Researcher: A phenylalanine on a helix, next to a leucine, marks the site on our target, a macrolide ABC transporter ATP-binding protein from Alicyclobacillaceae.

The target reads: MIQLQQVSKTFKTGQGKVAALENINLAIKQGEFVVMTGPSGSGKSTLLSLIGLLVAPSEGTLRIGPHETSRLNERDKTELRNQKIGFVFQFPGLVNTLTARENVLLPKLFNGKLTAEDGRRADELLAEVGLSDKSDRRPHELSGGEQRRVTLARALINDPDLILADEPTGALDKGNSYRIMELFLRFHRAGKTIFMVTHDPELIAYGNRRLELQNGRIRYDNRAESTNGTIAPTI

The starting nanobody, numbered sequentially along its chain, reads: QVQLVESGGGLVQPRGSLRLSCAASGFTISGLIMSWYRQAPGKEREMVSTINHDGSFTNYSDSVKGRFTISRDNAKNTVYLHMNSLKPEDTAVYYCNAYLGNFLPWGQGTQVTVSS

Modelled complex:
Amino acid sequence: MIQLQQVSKTFKTGQGKVAALENINLAIKQGEFVVMTGPSGSGKSTLLSLIGLLVAPSEGTLRIGPHETSRLNERDKTELRNQKIGFVFQFPGLVNTLTARENVLLPKLFNGKLTAEDGRRADELLAEVGLSDKSDRRPHELSGGEQRRVTLARALINDPDLILADEPTGALDKGNSYRIMELFLRFHRAGKTIFMVTHDPELIAYGNRRLELQNGRIRYDNRAESTNGTIAPTI
Amino acid sequence: QVQLVESGGGLVQPRGSLRLSCAASGFTISGLIMSWYRQAPGKEREMVSTINHDGSFTNYSDSVKGRFTISRDNAKNTVYLHMNSLKPEDTAVYYCNAYLGNFLPWGQGTQVTVSS
């Protein structure tokens, strides 16, 4: 599903080049639930940005499914991102003048005109996240937990194979955090691949693979290769 | 380093105009949906405008529709917000970011102050 081979990312600064990621080798198979941790400045955002096709590697290769991303032009990257990658973040980014249903449909509008099937899909996703009775509500009429569930429905409207999540339960109470994580587990059981960044230790237990990133390098991976099963490190 | 730098804010009189810029570095915006947000003191950050990758679709909050225009220049890796007919209610710090990639770091924003 995701393959990074000898990936590095450097940026130019006034002081010269800064290596944000160095020699990343990582393979994530379809259906994995990966939880990645690391301190601020370790390169987590850079790695998410690479996998999300927001930035290109400076060195090495990145593949998403059958696609080597260095061979894609910007139109192809845009299509791959829109069709294959769903994004969930701590800040919901909902448009306050649109209803929950309209917010879920926005990624379809960015690609063209809506169809009746798109409307039915939005209704199905709102039902899956427990908001079928609030589809006409605007964000200010929704709790923080409900807003977060709208963003999860929005992330799924294009039926992506991969969900990227950045602190998806941040600033939520434990009850709402539990509900969000149960939805991630449901989508994982349905075959979605999940790559989640967090510093909340309770979320580590939900994934079937744990990564730690430090100083732009993977310092811990409880598995040498991706599997659908969990193999806990043995003593 | 992935970075978003907002600029063009300032002090302006009511019914005045400003043009905000958002310059991206360390990544390319040309395939991304981009948004402008604002945060007034004591208020939550709110999305005010969104533009798709080629500019063919834009969206505006009701409070700014008809007064603000979002645009982009992909060759300069920059997004703009042209603000006309400014009101004291538009006073806020203005930020840009990717609409569906909010794990990009927020910039420091640019202050817009509309005085009476």

Modeller: Every structure and binding change here is a computational prediction, not an observation.

Researcher: The nanobody first takes p.Gly31Gln, p.Leu32Val and p.Ile33Val in CDR1. Gly31's backbone hydrogen-bonds to target Arg81, while Leu32 and Ile33 meet target Leu54 and Phe110. Is it correct that this variant outperforms the start, our baseline?

Modeller: No, it is predicted to underperform, with no reliable pose. The shorter valines may leave hydrophobic gaps.

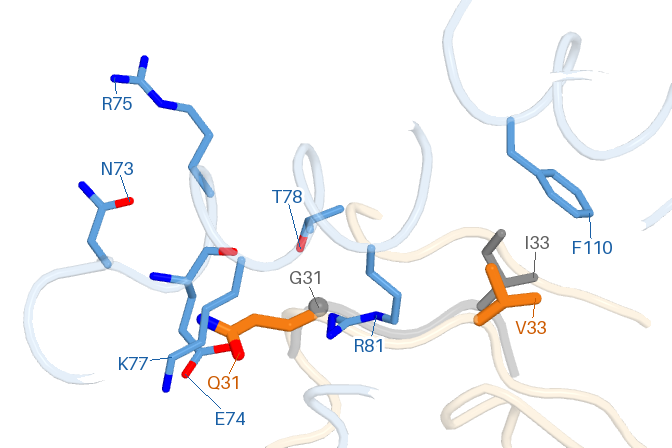
p.Gly31Gln and p.Ile33Val are overlaid on the earlier pose near target Arg81 and Phe110, with old side chains gray, new ones orange and target residues blue. Here and below, any dashes link polar atoms that lie close in one sampled model; the text counts only contacts that most of the models share.

Researcher: Next come p.Gly26Ile and p.Phe103Val. Gly26 grazes target Val55; Phe103, in CDR3, nestles against target Leu48, Leu54, Phe87, Phe89 and Asp166. Is this an improvement?

Modeller: No, a predicted step backward, without a dependable pose. Valine may be too short for that largely hydrophobic pocket.

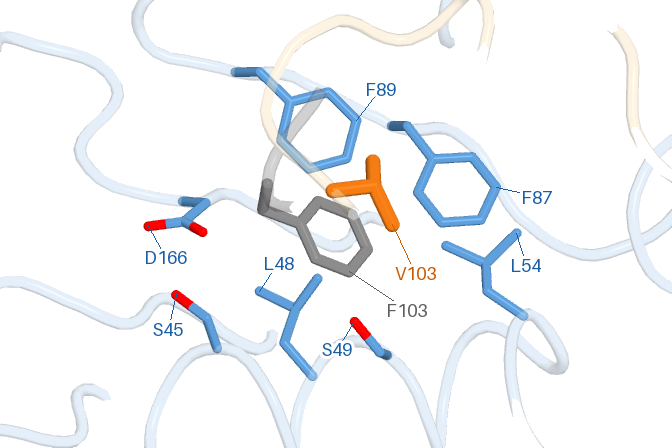
p.Phe103Val is shown with target Leu54, Phe87 and Phe89.

Researcher: Now p.Gly26Ile joins p.Thr50Val and p.Phe57Leu. In CDR2, Thr50 has no stable partner and Phe57 rests on target Leu106 and Leu109. Does this sacrifice strength?

Modeller: Yes, predicted strength falls, and placement is uncertain. Leucine may cover that helix less well, though Ile26 is also suspect.

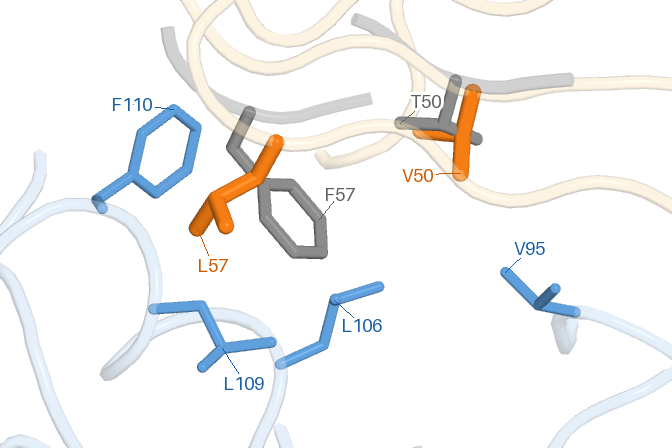
p.Phe57Leu and p.Thr50Val appear with target Val95, Leu106 and Leu109.

Researcher: Consider p.Gly26Ser, p.Phe57Trp and p.Leu100Ile, where CDR3's Leu100 only brushes target Phe87, Phe89 and Arg154. Does this outperform the baseline?

Modeller: No, predicted performance is on par, so the baseline stays. In a different pose, Ser26 meets target Phe11, Trp57 meets target Phe110 and Gly112, and Ile100 meets target Leu54, Phe87 and Phe89. Gains and losses may cancel.

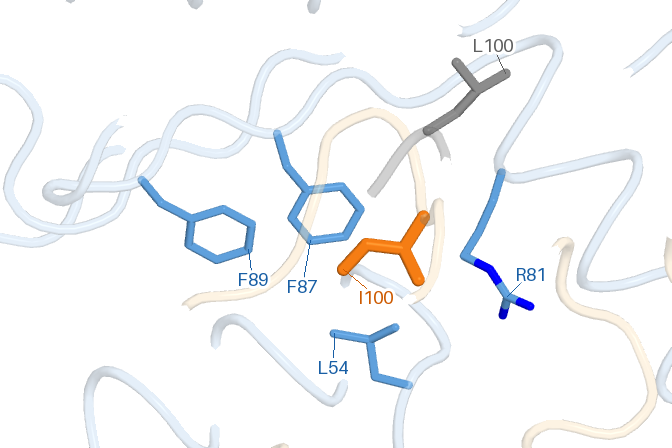
p.Leu100Ile is shown near target Leu54, Phe87 and Phe89, with the old binder overlaid on the new pose.

Researcher: What about p.Ser30Asn, p.Ile33Lys and p.Asn102Gly? Ser30 skims target Glu74, Ile33 lies on target Phe110, and Asn102 on target Phe89. Is that an improvement?

Modeller: No, a large predicted step backward, with no trustworthy pose. Lysine may bring charge into a hydrophobic contact, and glycine may loosen CDR3.

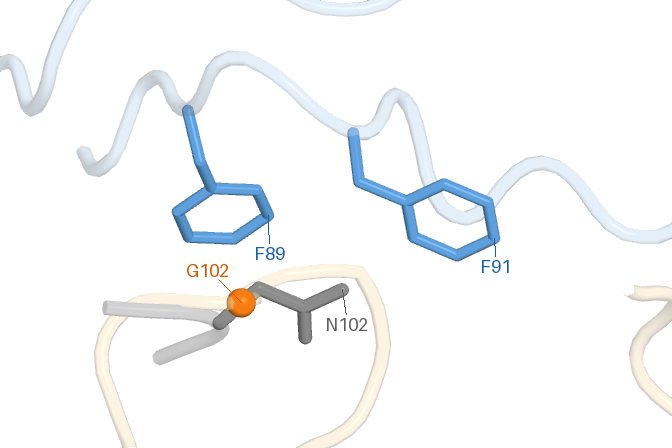
p.Asn102Gly is overlaid on the earlier pose beside target Phe89 and Phe91.

Researcher: Do p.Gly31Asn and p.Phe57Val, at the contacts with target Arg81 and the Leu106–Leu109 pair, sacrifice strength?

Modeller: Yes, in the prediction, and the pose is unresolved. Asparagine could crowd the Arg81 helix, or valine could fall short of the leucines.

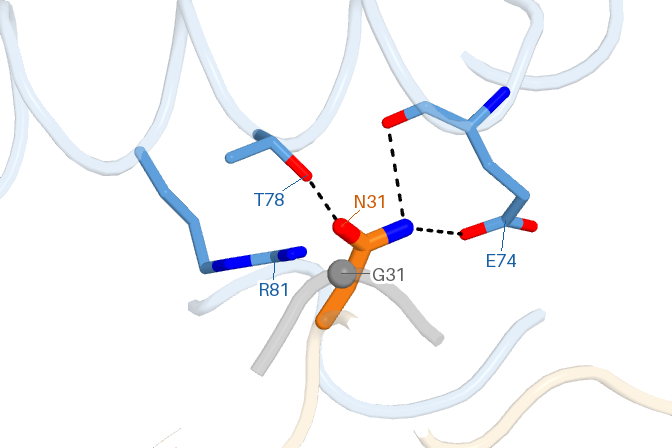
p.Gly31Asn appears with target Glu74, Thr78 and Arg81.

Researcher: Take p.Gly26Gln and p.Phe103Leu, at the light touch on target Val55 and the pocket by target Phe89. Is it correct that they outperform the baseline?

Modeller: Correct, as predicted, and they form the new baseline. Gln26 lies against target Lys12 and hydrogen-bonds to its backbone, though binder Gln1 leaves target Phe11. Leu103 keeps the hydrophobic partners, drops target Asp166 and adds a backbone hydrogen bond to target Ser49. Leucine probably reaches where valine cannot, but credit is shared.

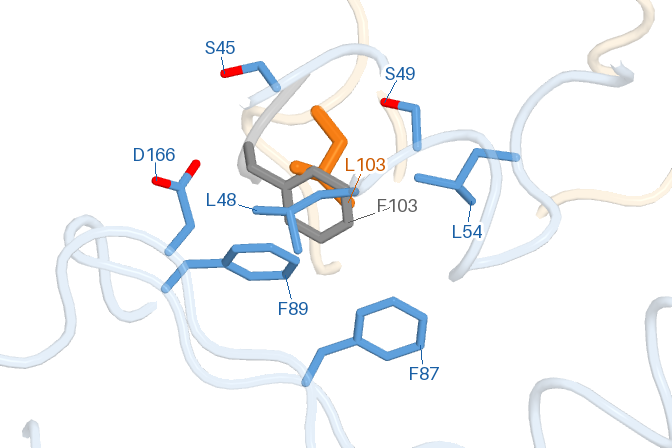
p.Phe103Leu is shown among target Ser49, Leu54, Phe87 and Phe89.

Researcher: Next are p.Asn52Tyr and p.Gly101Pro. Asn52 touches target Phe110 and hydrogen-bonds to its backbone; Gly101 grazes target Phe89. Are they an improvement?

Modeller: No, predicted binding is far worse, with no settled pose. Tyrosine may forfeit the hydrogen bond, and proline may distort CDR3.

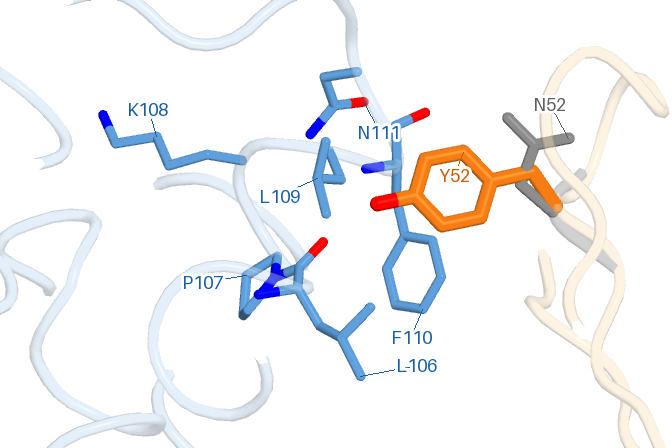
p.Asn52Tyr is overlaid on the earlier pose near target Leu109 and Phe110.

Researcher: Then come p.His53Phe and p.Tyr99Leu. His53 contacts target Thr78; Tyr99 lies on target Leu106 and Phe110 and hydrogen-bonds to target Arg154. Is strength sacrificed?

Modeller: No, predicted strength improves, and both carry forward. Phe53 spans target Thr78 and Phe110, while Leu99 makes only glancing contacts. Binder Ile33 and Thr50 trade target Phe110 for Leu106 and Val95 respectively, and binder Phe57 gains target Leu98. The smaller residue at 99 may let its neighbours settle.

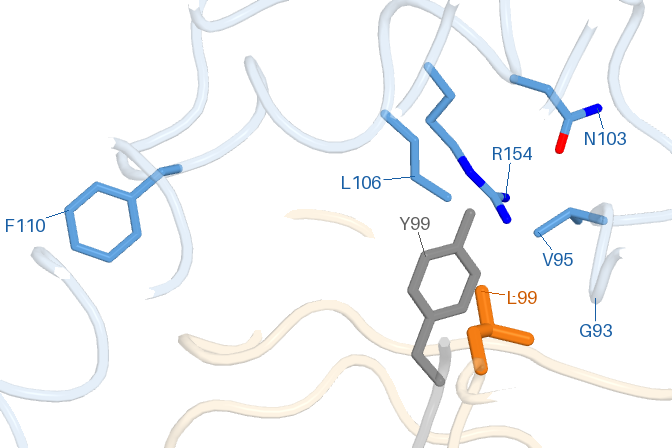
p.Tyr99Leu appears with target Val95, Leu106, Phe110 and Arg154.

Researcher: Suppose p.Gln26Gly and p.Leu99Tyr restore two originals, replacing the bond to target Lys12 and the light contacts around target Val95. Does that outperform the baseline?

Modeller: No, it is predicted to underperform badly. Tyr99 regains its bond to target Arg154, but Gly26 holds nothing, and the neighbours' gains from the previous round vanish. That suggests the bond matters less than the surrounding fit, though the two mutations are not separated.

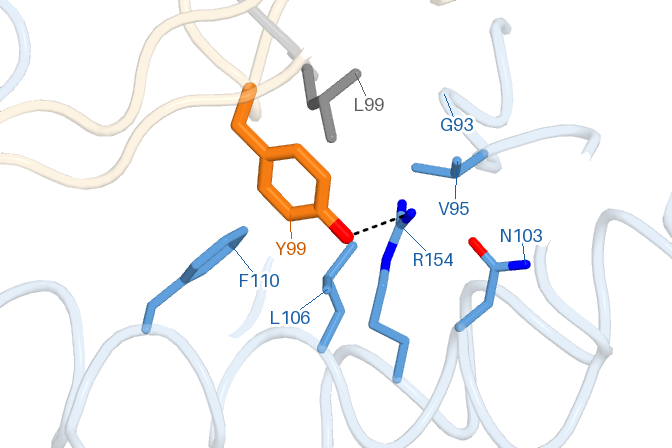
p.Leu99Tyr is shown with target Leu106, Phe110 and Arg154.

Researcher: Now take p.Thr50Val, p.Phe53Glu and p.Leu100Met. Thr50 touches target Val95, Phe53 target Thr78 and Phe110, and Leu100 target Leu54 and Phe89. Is this an improvement?

Modeller: Yes, a predicted improvement, and the baseline takes all three. Val50 stays on target Val95, a plausible hydrophobic match. Glu53 keeps both partners and hydrogen-bonds to target Asn82, while flexible Met100 lies on target Phe87 and Phe89. Val50 also belongs to an earlier losing variant, so context seems to matter.

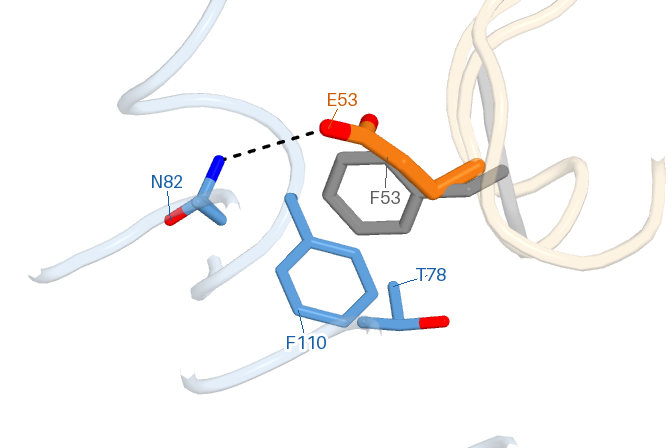
p.Phe53Glu appears with target Thr78, Asn82 and Phe110.

Researcher: What of p.Phe57Leu, p.Leu99Trp and p.Gly101Phe? Phe57 covers target Leu98, Leu106 and Leu109, Leu99 now rests on target Gly93 and Val95, and Gly101 brushes target Phe89 and Phe91. Do they sacrifice strength?

Modeller: Yes, heavily, by prediction. Leu57 exchanges the leucines for target Phe110. Trp99 hydrogen-bonds to target Gly93's backbone and reaches Leu106, Pro107 and Phe110, while Phe101 meets target Leu54, Arg81, Phe87 and Phe89. The added bulk may displace better contacts, since binder Ile33 and Val50 both shift onto target Phe110.

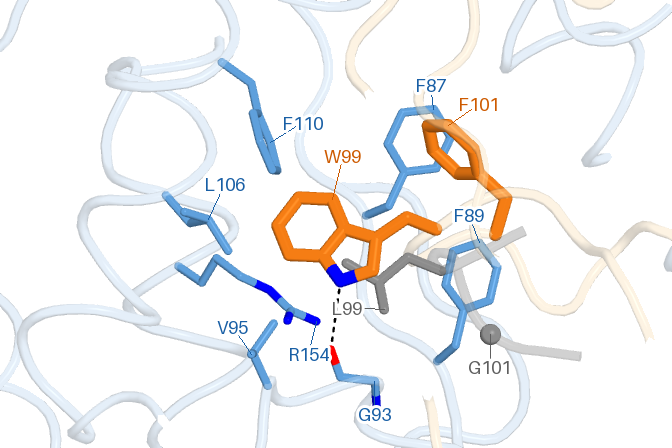
p.Leu99Trp and p.Gly101Phe are shown with target Phe89, Gly93 and Phe110.

Researcher: Consider p.Ser30Leu and p.Val50Met. Ser30 skims target Glu74, Thr78 and Arg81, and Val50 sits on target Val95. Is it correct that these outperform the baseline?

Modeller: No, they are predicted to underperform by far. Leu30 meets target Glu74, Met50 keeps target Val95, and binder Phe27 loses target Val55. Leucine may suit that charged surface poorly, but the contacts hardly explain so large a drop.

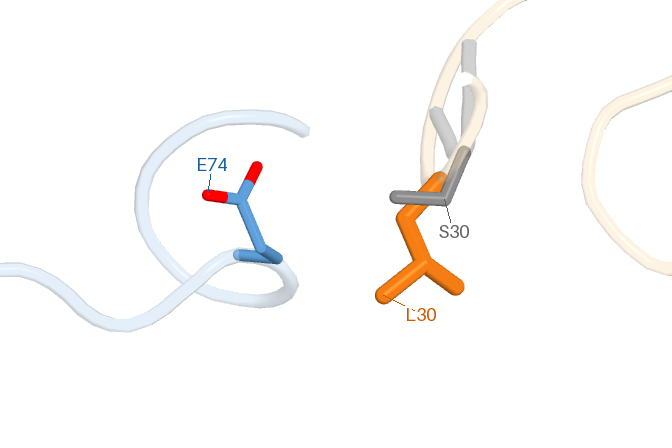
p.Ser30Leu appears beside target Glu74.

Researcher: Are p.Gly31Arg and p.Gly101Asn, replacing the glycines by target Arg81 and Phe89, an improvement?

Modeller: No, a big step backward in the model. Arg31 keeps the backbone bond and Asn101 touches target Phe87, but binder Ile33 leaves target Leu106 and binder Glu53 leaves target Phe110. Either new side chain may push the loops out of position.

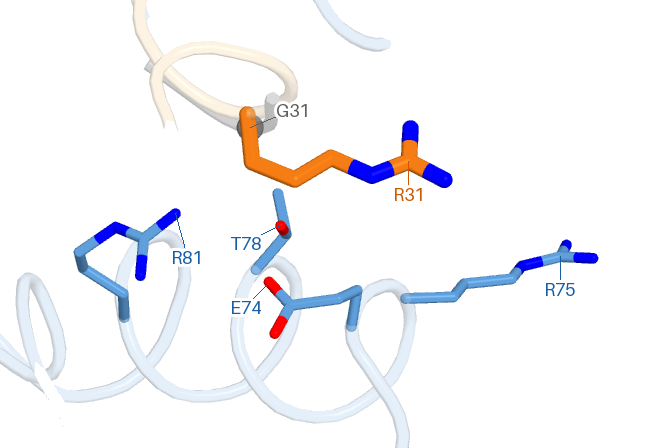
p.Gly31Arg is shown with target Glu74, Arg75, Thr78 and Arg81.

Researcher: Does p.Thr28Val with p.Gly31Ser sacrifice strength? Thr28 rests on target Glu74, and Gly31 holds its bond to target Arg81.

Modeller: Yes, predicted strength drops sharply. Val28 keeps its contact, and Ser31 adds hydrogen bonds to target Glu74 and Arg81. Yet binder Glu53 loses its bond to target Asn82, and binder Ile33 again swaps target Leu106 for Phe110. Even serine may disturb the fit, although Val28 could contribute.

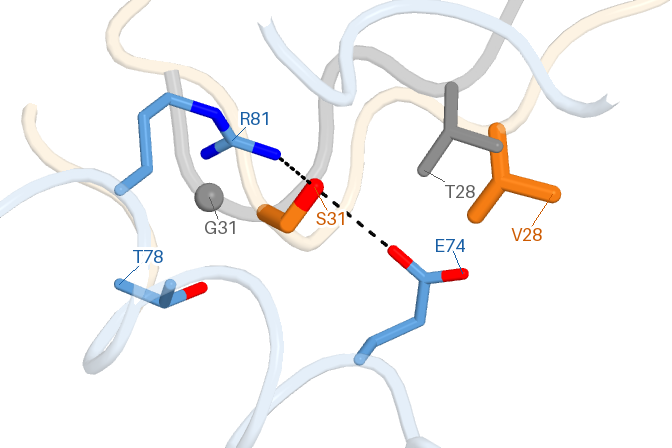
p.Gly31Ser and p.Thr28Val appear with target Glu74, Thr78 and Arg81.

Researcher: Which design comes out best overall?

Modeller: The one carrying p.Gly26Gln, p.Thr50Val, p.His53Glu, p.Tyr99Leu, p.Leu100Met and p.Phe103Leu. It is predicted to bind far better than the start, with a confidently modelled interface.

Its sequence is: QVQLVESGGGLVQPRGSLRLSCAASQFTISGLIMSWYRQAPGKEREMVSVINEDGSFTNYSDSVKGRFTISRDNAKNTVYLHMNSLKPEDTAVYYCNALMGNLLPWGQGTQVTVSS

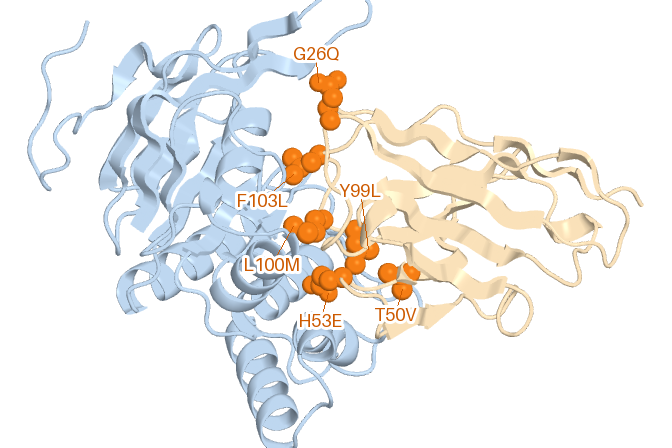
The whole final complex shows the target pale blue, the binder pale orange and side chains differing from the start as orange spheres.

Researcher: So what does this target want from a binder?

Modeller: The predictions favor medium-sized hydrophobic side chains in the centre: binder Leu32, Met100 and Leu103 across target Leu54, Phe87 and Phe89, and binder Val50 and Leu99 on target Val95. Binder Ile33 fits against target Leu106, and Phe57 covers target Leu98, Leu106 and Leu109. Around them, the predictions favor polar partners: binder Gln26 for target Lys12's backbone, Glu53 for target Asn82, and Gly31's backbone for target Arg81.

They disfavor replacing the binder's glycines at 31 and 101, shrinking 57, putting valine at 103, or restoring a large ring at 99. Because mutations always come in groups, these are tendencies, and extra contacts appear to help only when the surrounding fit survives.